# Substitutions in a minibinder against adenylyl-sulfate kinase

The starting design is a 70-residue minibinder that rests its second and third helices against a mostly helical patch of its target, adenylyl-sulfate kinase. All structures and binding effects described here are computed, not measured.

Starting design: FKLLTAEEQARIIQEHKNADVSIFEDYAAELFVKYAEQYPEEVKPGTKGHEELRVNLEDLINGFKEAKAQ

Target: MKHPPASAVFWLMGLPASGKTTLARRLLAHLQHEHRDCVLYDADEQRATGILRDLGWSPEDRIATIEALAHAALRHPIGIVTLVTSTPAERQLAADLLGERLHLIHVRAPEQLRHARDALRPTPAYRPTPAPDAPELSWTDPEHPALTLDTTAPLGLSEKAICSFADNVLRRRTVP

Predicted complex (target, then binder):
């Protein structure tokens, strides 16, 4: 059976508090203002109340998390996903599921800034002694993301960059 | 080290009145980093100074959100 005609999935990956969710929401608002049919699947939100609520942090649950987010995103013309996506194997799984529709976007920020942002959140992700399955413990920097965004720059610059990137991707897919 | 006074917070909020909440939250996080660089032993995680700074900057963010709501 053919899956729905998704045209693109923008997959924001990065360490906790790197700015993924903020930029994803800015991109969603931009595409909605452009009258695009798009959806955001934020992993933290989906763990709290959504499609990931029954999944833990085991290696098997991390695979299931990526599968659930990828399959959910494919049901829409444009998907936006936020997930740490720590390892090359996790990134390759997303690529296997999404093919040419996948656009991996690395959102990064210096460690000090990520921890400061996290400290100001109601529910911090970083612990003084991280749990053994904490996603930051297995993180490696990606070699070839489609886009890298450094959120130590003013947020407006990163917002402009991700929105321009998405516009270019979507323009190519609609060329007559 | 000295935390931001209420007067200093009000001035910072006014200076950023046109910023959205996400930009202001990032500004507050940058202030946290500057304090940690200047006072690394006083504000490292687990210290009283770290918690006092966290609360002070949380107050700054909440004050900004209050001002935006009006």
């Amino acid at each position: 059976m053919k899956h729905p005609p998704a045209s693109a999935v923008f997959w924001l990956m990065g360490l906790p508090a790197s700015g993924k969710t903020t930029l994803a929401r800015r991109l969603l608002a931009h595409l909605q203002h452009e009258h695009r049919d798009c959806v955001l699947y934020d992993a933290d939100e989906q763990r709290a109340t959504g499609i990931l609520r029954d999944l833990g942090w085991s290696p098997e649950d991390r695979i299931a998390t990526i599968e659930a987010l990828a399959h959910a995103a494919l049901r829409h013309p444009i998907g936006i996903v936020t997930l740490v996506t720590s390892t090359p194997a996790e990134r390759q799984l997303a690529a296997d599921l999404l093919g040419e529709r996948l656009h991996l976007i690395h959102v990064r920020a210096p460690e000090q800034l990520r921890h400061a942002r996290d400290a100001l959140r109601p529910t911090p992700a970083y612990r003084p002694t991280p749990a053994p399955d904490a996603p930051e413990l297995s993180w490696t920097d990606p070699e070839h993301p489609a886009l890298t965004l450094d959120t130590t720059a003013p947020l407006g610059l990163s917002e402009k960059a991700i929105c321009s990137f998405a516009d270019n991707v979507l323009r190519r897919r609609t060329v007559p | 080290f000295k935390l931001l006074t209420a007067e200093e917070q009000a001035r910072i909020i006014q200076e950023h009145k046109n910023a959205d909440v996400s930009i202001f939250e990032d500004y507050a996080a940058e202030l946290f980093v500057k304090y940690a660089e200047q006072y690394p032993e006083e504000v490292k995680p687990g210290t009283k100074g770290h918690e006092e700074l966290r609360v002070n900057l949380e107050d700054l963010i909440n004050g900004f959100k209050e001002a935006k709501a009006q």

On binder helix 2, A29 lies against target A116 and R117, F32 against target A116, A119 and L120, and V33 against target Q112 and L113. Binder I23 meets target L155, while helix 3 places R54 on target A119 and I61 on target L120. Salt bridges join binder D20 to target R26 and binder D26 to target R117.

Each step alters the parent sequence, meaning the best binder so far, and is compared with it.

## D20E/L57E

Binder D20, in a loop, pairs with target R26, and L57, in helix 3, grazes target L120. What happens when both become glutamate?

The pair is predicted to be strongly deleterious and is dropped. No reliable binding pose emerges. A charge beside the nonpolar leucine may be costly, or the longer acid may upset the salt bridge, but this step cannot separate the two.

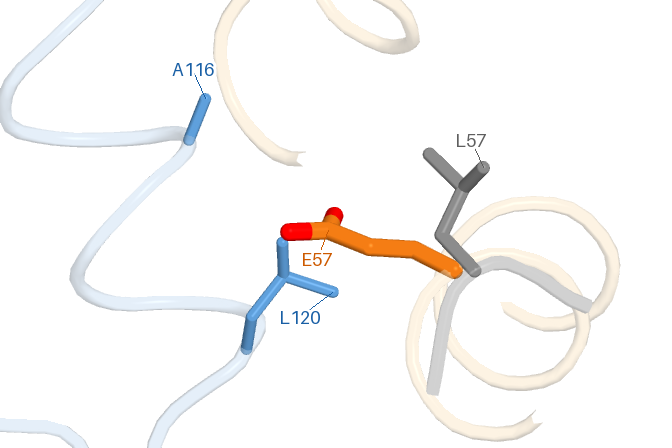
L57E overlaid on the parent's pose, with the old side chain in gray, the new one in orange, and target A116 and L120 in blue. Throughout, dashed lines are the polar contacts of just the one model drawn; the text counts only contacts that most of the models share.

## V33A

Binder V33 sits against target Q112 and L113. How does alanine fare there?

It is computed to be strongly unfavorable, so valine stays. The variant cannot be placed on the target with confidence, perhaps because trimming the branched side chain leaves a gap in the interface.

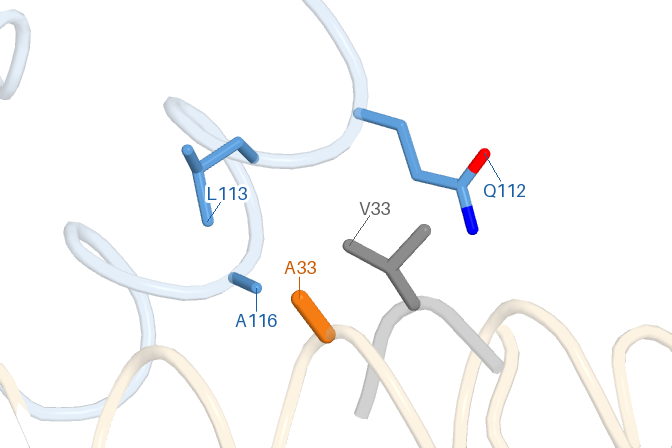
V33A with target Q112, L113 and A116.

## E30H

Binder E30, in helix 2, only brushes target L113 and T152. What does histidine do in its place?

E30H is predicted to be strongly beneficial and enters the parent sequence. The ring rests against target L113 and hydrogen-bonds to the backbone of target T152, while binder D26 gains contact with target L155. Histidine probably suits this spot by offering both a flat surface and a polar group.

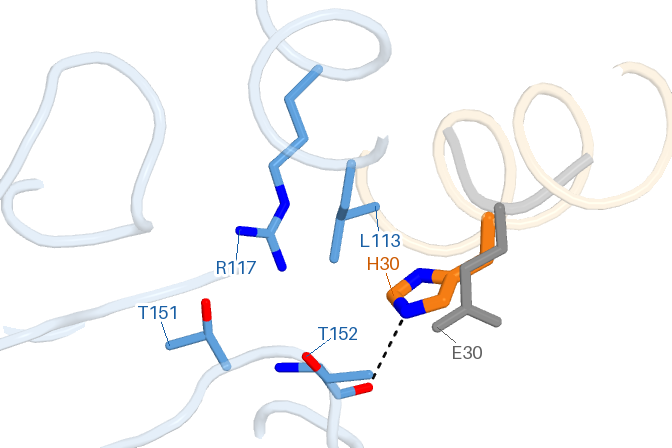
E30H with target L113, R117, T151 and T152.

## E58I

Binder E58, in helix 3, scarcely reaches target L120. What follows from making it isoleucine?

The substitution is computed to be favorable and is carried forward with E30H. I58 settles against target L120, which is likely a better partner for a hydrocarbon than for a carboxylate.

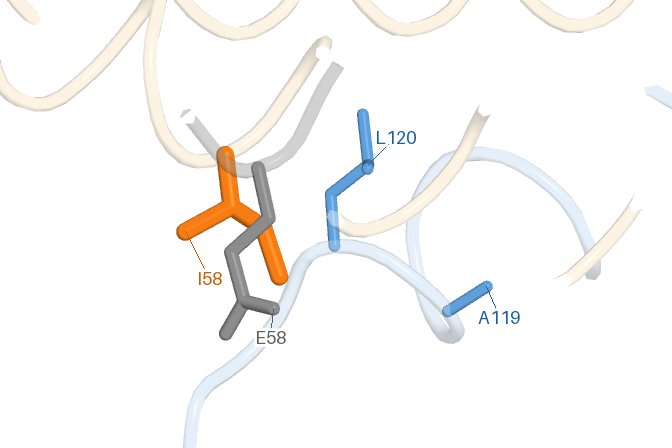
E58I with target A119 and L120.

## A29W/F32M

Binder A29 contacts target A116 and R117, and F32 now contacts target A116 and L120. How do tryptophan and methionine compare?

Together they are predicted to be strongly deleterious, and neither is kept. No dependable pose is found. Crowding by tryptophan at an alanine-sized site is plausible, though methionine may contribute.

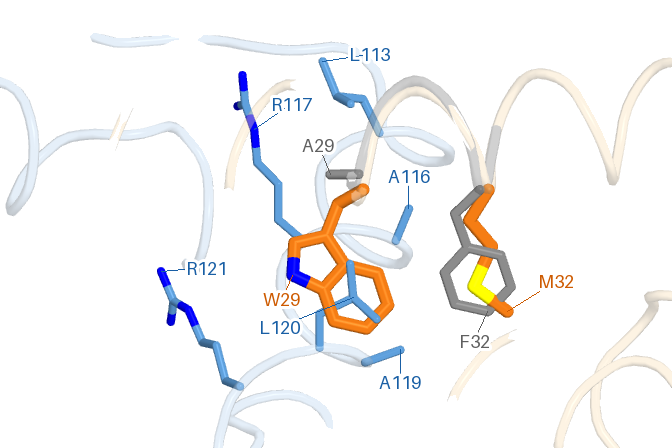
A29W/F32M overlaid on the parent's pose, with target L113, A116, R117, A119, L120 and R121.

## I58W

Binder I58 leans on target L120. What is the effect of tryptophan here?

It is computed to be unfavorable, and isoleucine remains. W58 makes only glancing contact with that leucine, as glutamate does, which suggests that shape matters as well as hydrophobicity.

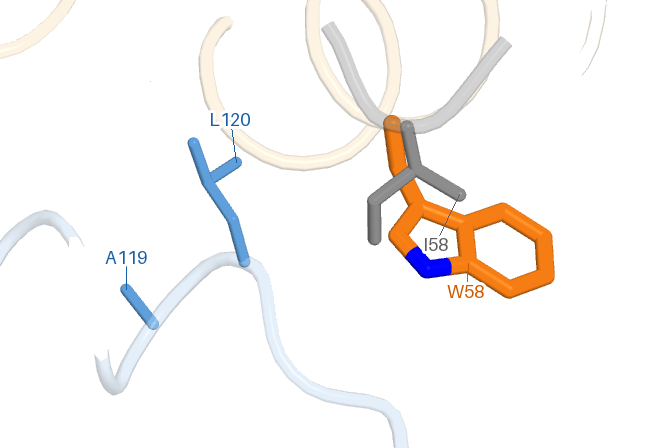
I58W with target A119 and L120.

## A28L

Binder A28, in helix 2, skims target L120. What does leucine change?

A28L is predicted to be neutral and is not adopted. L28 still hardly meets target L120, and binder A29 loses its contact with target A116. The added bulk seems to find little to rest on.

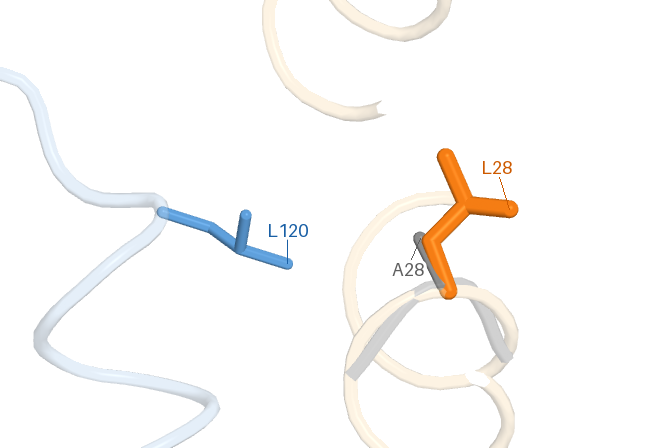
A28L with target L120.

## A29S/R54K

Binder A29 lies against target A116 and R117, and R54 against target A119. How do serine and lysine perform?

This step is computed to be unfavorable and is set aside. K54 keeps the contact with target A119, whereas S29 keeps target R117 but loses A116. A hydroxyl may fit poorly there, although neither substitution is tested alone.

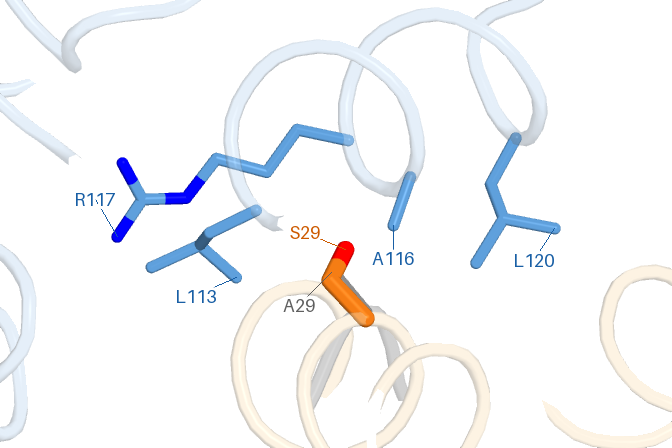
A29S with target L113, A116, R117 and L120.

## V33I

Binder V33 touches target Q112 and L113. What if it grows by one carbon?

The change is predicted to be neutral, so valine stays. I33 also reaches target A116, and binder F32 regains target A119, but hydrogen bonds are lost from binder S22 to target R26 and from binder H30 to target T152. Gains and losses may cancel.

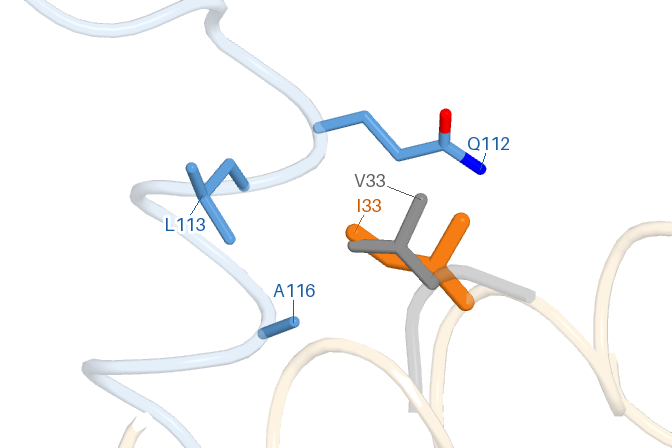
V33I with target Q112, L113 and A116.

## A36L

Binder A36, in helix 2, has only faint contact with target Q112. How does leucine compare?

Leucine is computed to be neutral and is not retained. It does lie against target Q112, but a hydrocarbon may gain little from that polar neighbor.

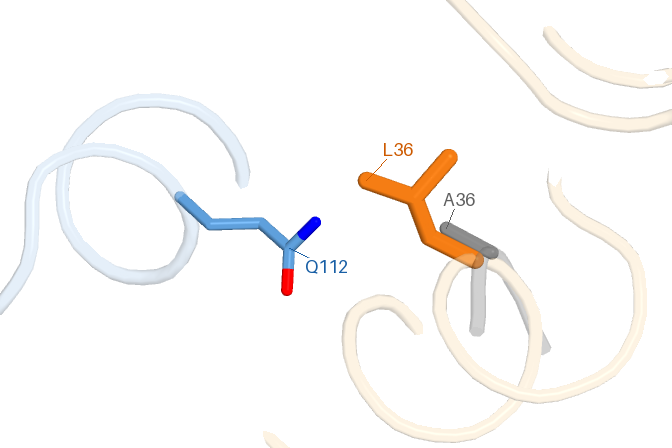
A36L with target Q112.

## F32L

Binder F32 covers target A116 and L120. What happens when leucine replaces it?

F32L is predicted to be neutral, and the parent sequence keeps phenylalanine. L32 holds target A116 but gives up L120, so the aromatic ring appears dispensable.

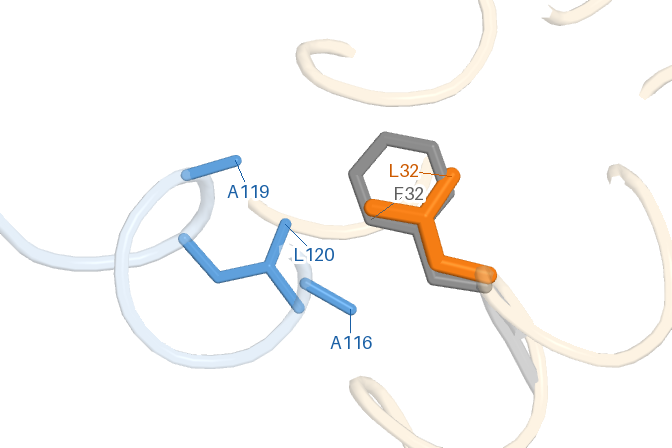
F32L with target A116, A119 and L120.

## F32W/E37H

Binder F32 rests on target A116 and L120, while E37, further along helix 2, grazes target Q112. What do tryptophan and histidine bring?

The combination is computed to be unfavorable and is discarded. W32 adds target A119 to its contacts, and H37 has no stable partner on the target. These contacts do not readily explain the result.

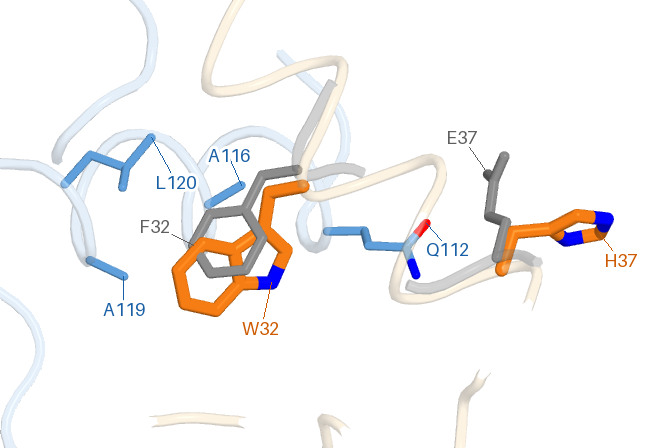
F32W/E37H with target Q112, A116, A119 and L120.

## E37Q

Binder E37 just reaches target Q112. What comes of exchanging its acid for an amide?

This is predicted to be neutral and is not carried forward. Q37 hydrogen-bonds to target Q112, possibly just replacing bonds to water.

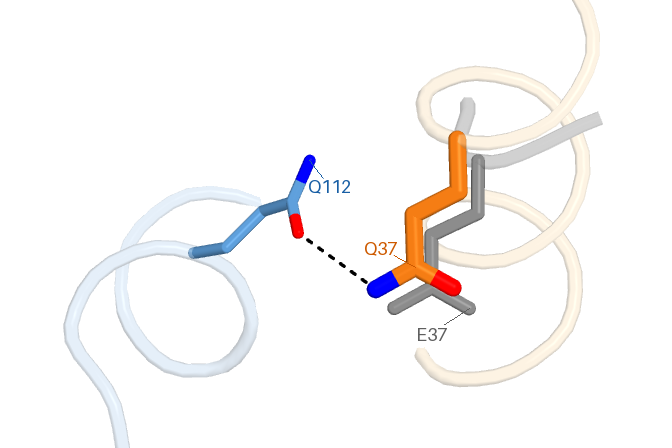
E37Q with target Q112.

## A29Q

Binder A29 sits against target A116 and R117. How does glutamine fare?

It is computed to be strongly unfavorable, so alanine stays. Q29 lies along target R117 and hydrogen-bonds to it, but loses target A116. The bond apparently cannot offset the cost of a longer side chain in a tight space.

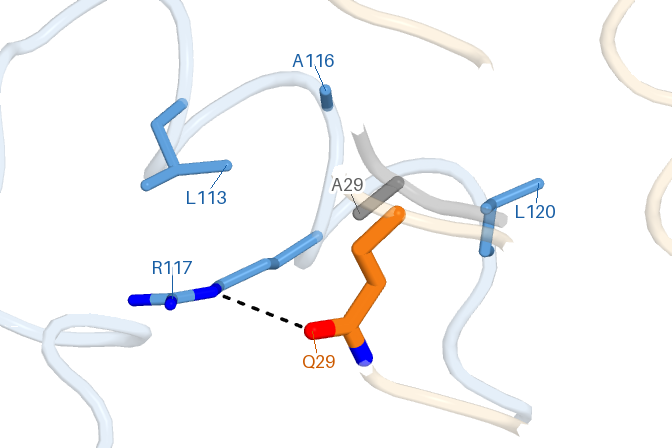
A29Q with target L113, A116, R117 and L120.

## I23V/R54G

In the parent sequence, I23 contacts target R26 and L155, and R54 contacts target A119. What if both are shortened?

The pair is predicted to be deleterious and is dropped. V23 merely brushes target R26, and G54 target L120, although binder F32 picks up target A119. Lost packing at either site could be responsible, as could glycine loosening helix 3.

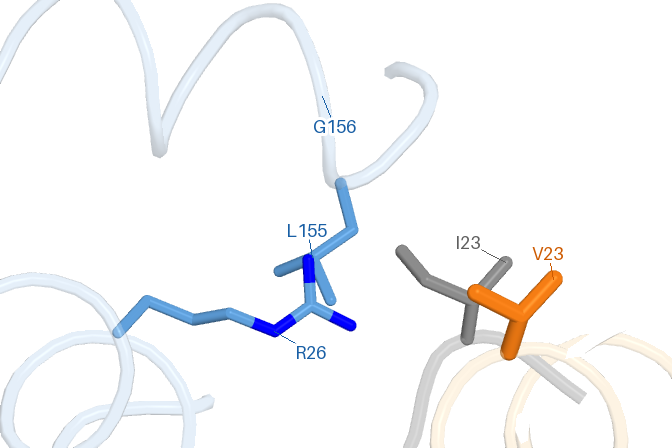
I23V with target R26, L155 and G156.

## A29F

The methyl group of binder A29 meets target A116 and R117. What does adding a phenyl ring do?

A29F is predicted to be strongly deleterious and is rejected. No trustworthy pose results, consistent with too little room for a ring against the target helix.

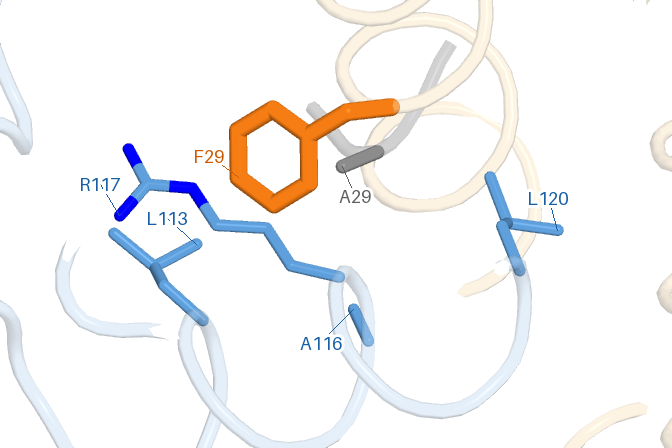
A29F with target L113, A116, R117 and L120.

## E37H

Binder E37 lightly touches target Q112. How does histidine behave on its own?

It is computed to be neutral, and glutamate remains. Here H37 hydrogen-bonds to target Q112, with no more benefit than glutamine gives. This points to tryptophan, alone or in combination, as the likely liability in F32W/E37H.

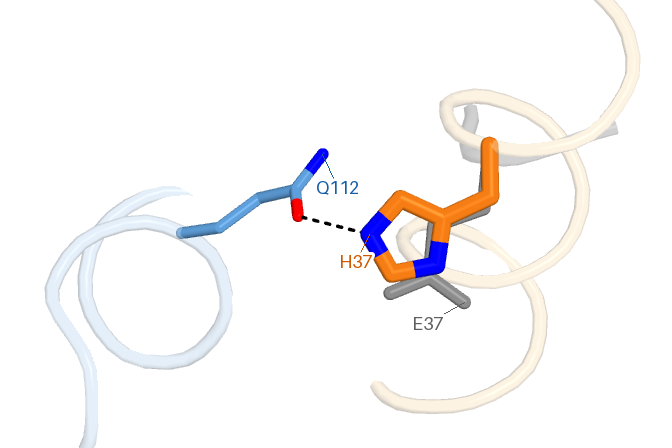
E37H with target Q112.

## I23E/A36Q

Binder I23 lies against target R26 and L155, and A36 scarcely meets target Q112. What happens when both become polar?

The step is predicted to be beneficial, and both substitutions join the parent sequence. Q36 hydrogen-bonds to target Q112, E23 only grazes target R26, and binder S22 loses its hydrogen bond to that arginine. The new bond may help, as may a negative charge near the arginine, but neither substitution is isolated.

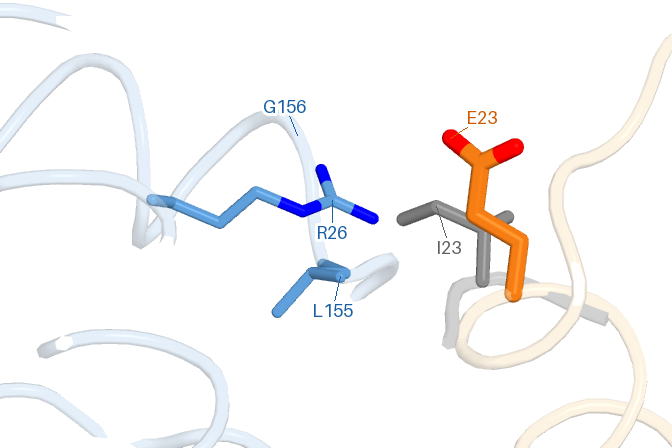
I23E with target R26, L155 and G156.

## I23E/E30H/A36Q/E58I together

The best design overall carries these four substitutions. It is computed to be far more favorable than the starting design, and its interface is predicted with confidence.

Final design: FKLLTAEEQARIIQEHKNADVSEFEDYAAHLFVKYQEQYPEEVKPGTKGHEELRVNLIDLINGFKEAKAQ

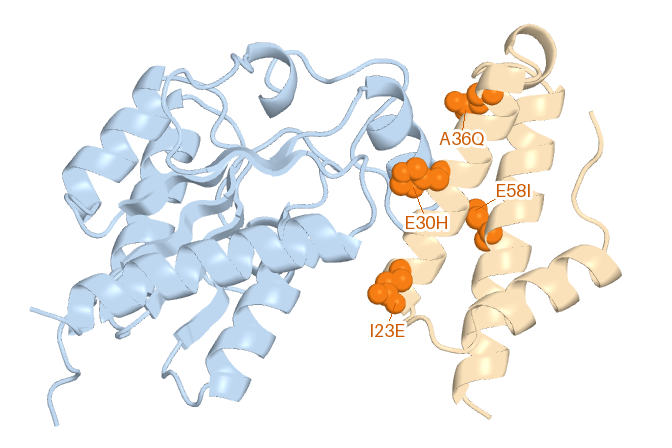
The final complex, with the target in pale blue, the binder in pale orange, and side chains that differ from the start as orange spheres.

## What this target wants from a binder

The predictions favor a close fit of binder helix 2 against the target surface from Q112 to L120. That means alanine at position 29, valine or isoleucine at 33, and phenylalanine or leucine at 32. Histidine at 30, reaching target L113 and the T152 backbone, gives the largest predicted gain. On helix 3, isoleucine is favored at 58, where it joins binder L57 and I61 around target L120.

The favored design also keeps binder D20 and D26 paired with target R26 and R117, respectively, and binder R54 against target A119, though no step tests these individually. Binder E23 and Q36 are favored as a pair, while the substitutions tried alone at 28 and 37 make little predicted difference.

The predictions argue against enlarging binder position 29, shrinking 33 to alanine, and placing tryptophan at 58 or, probably, at 32. An added contact or hydrogen bond does not by itself guarantee better predicted binding.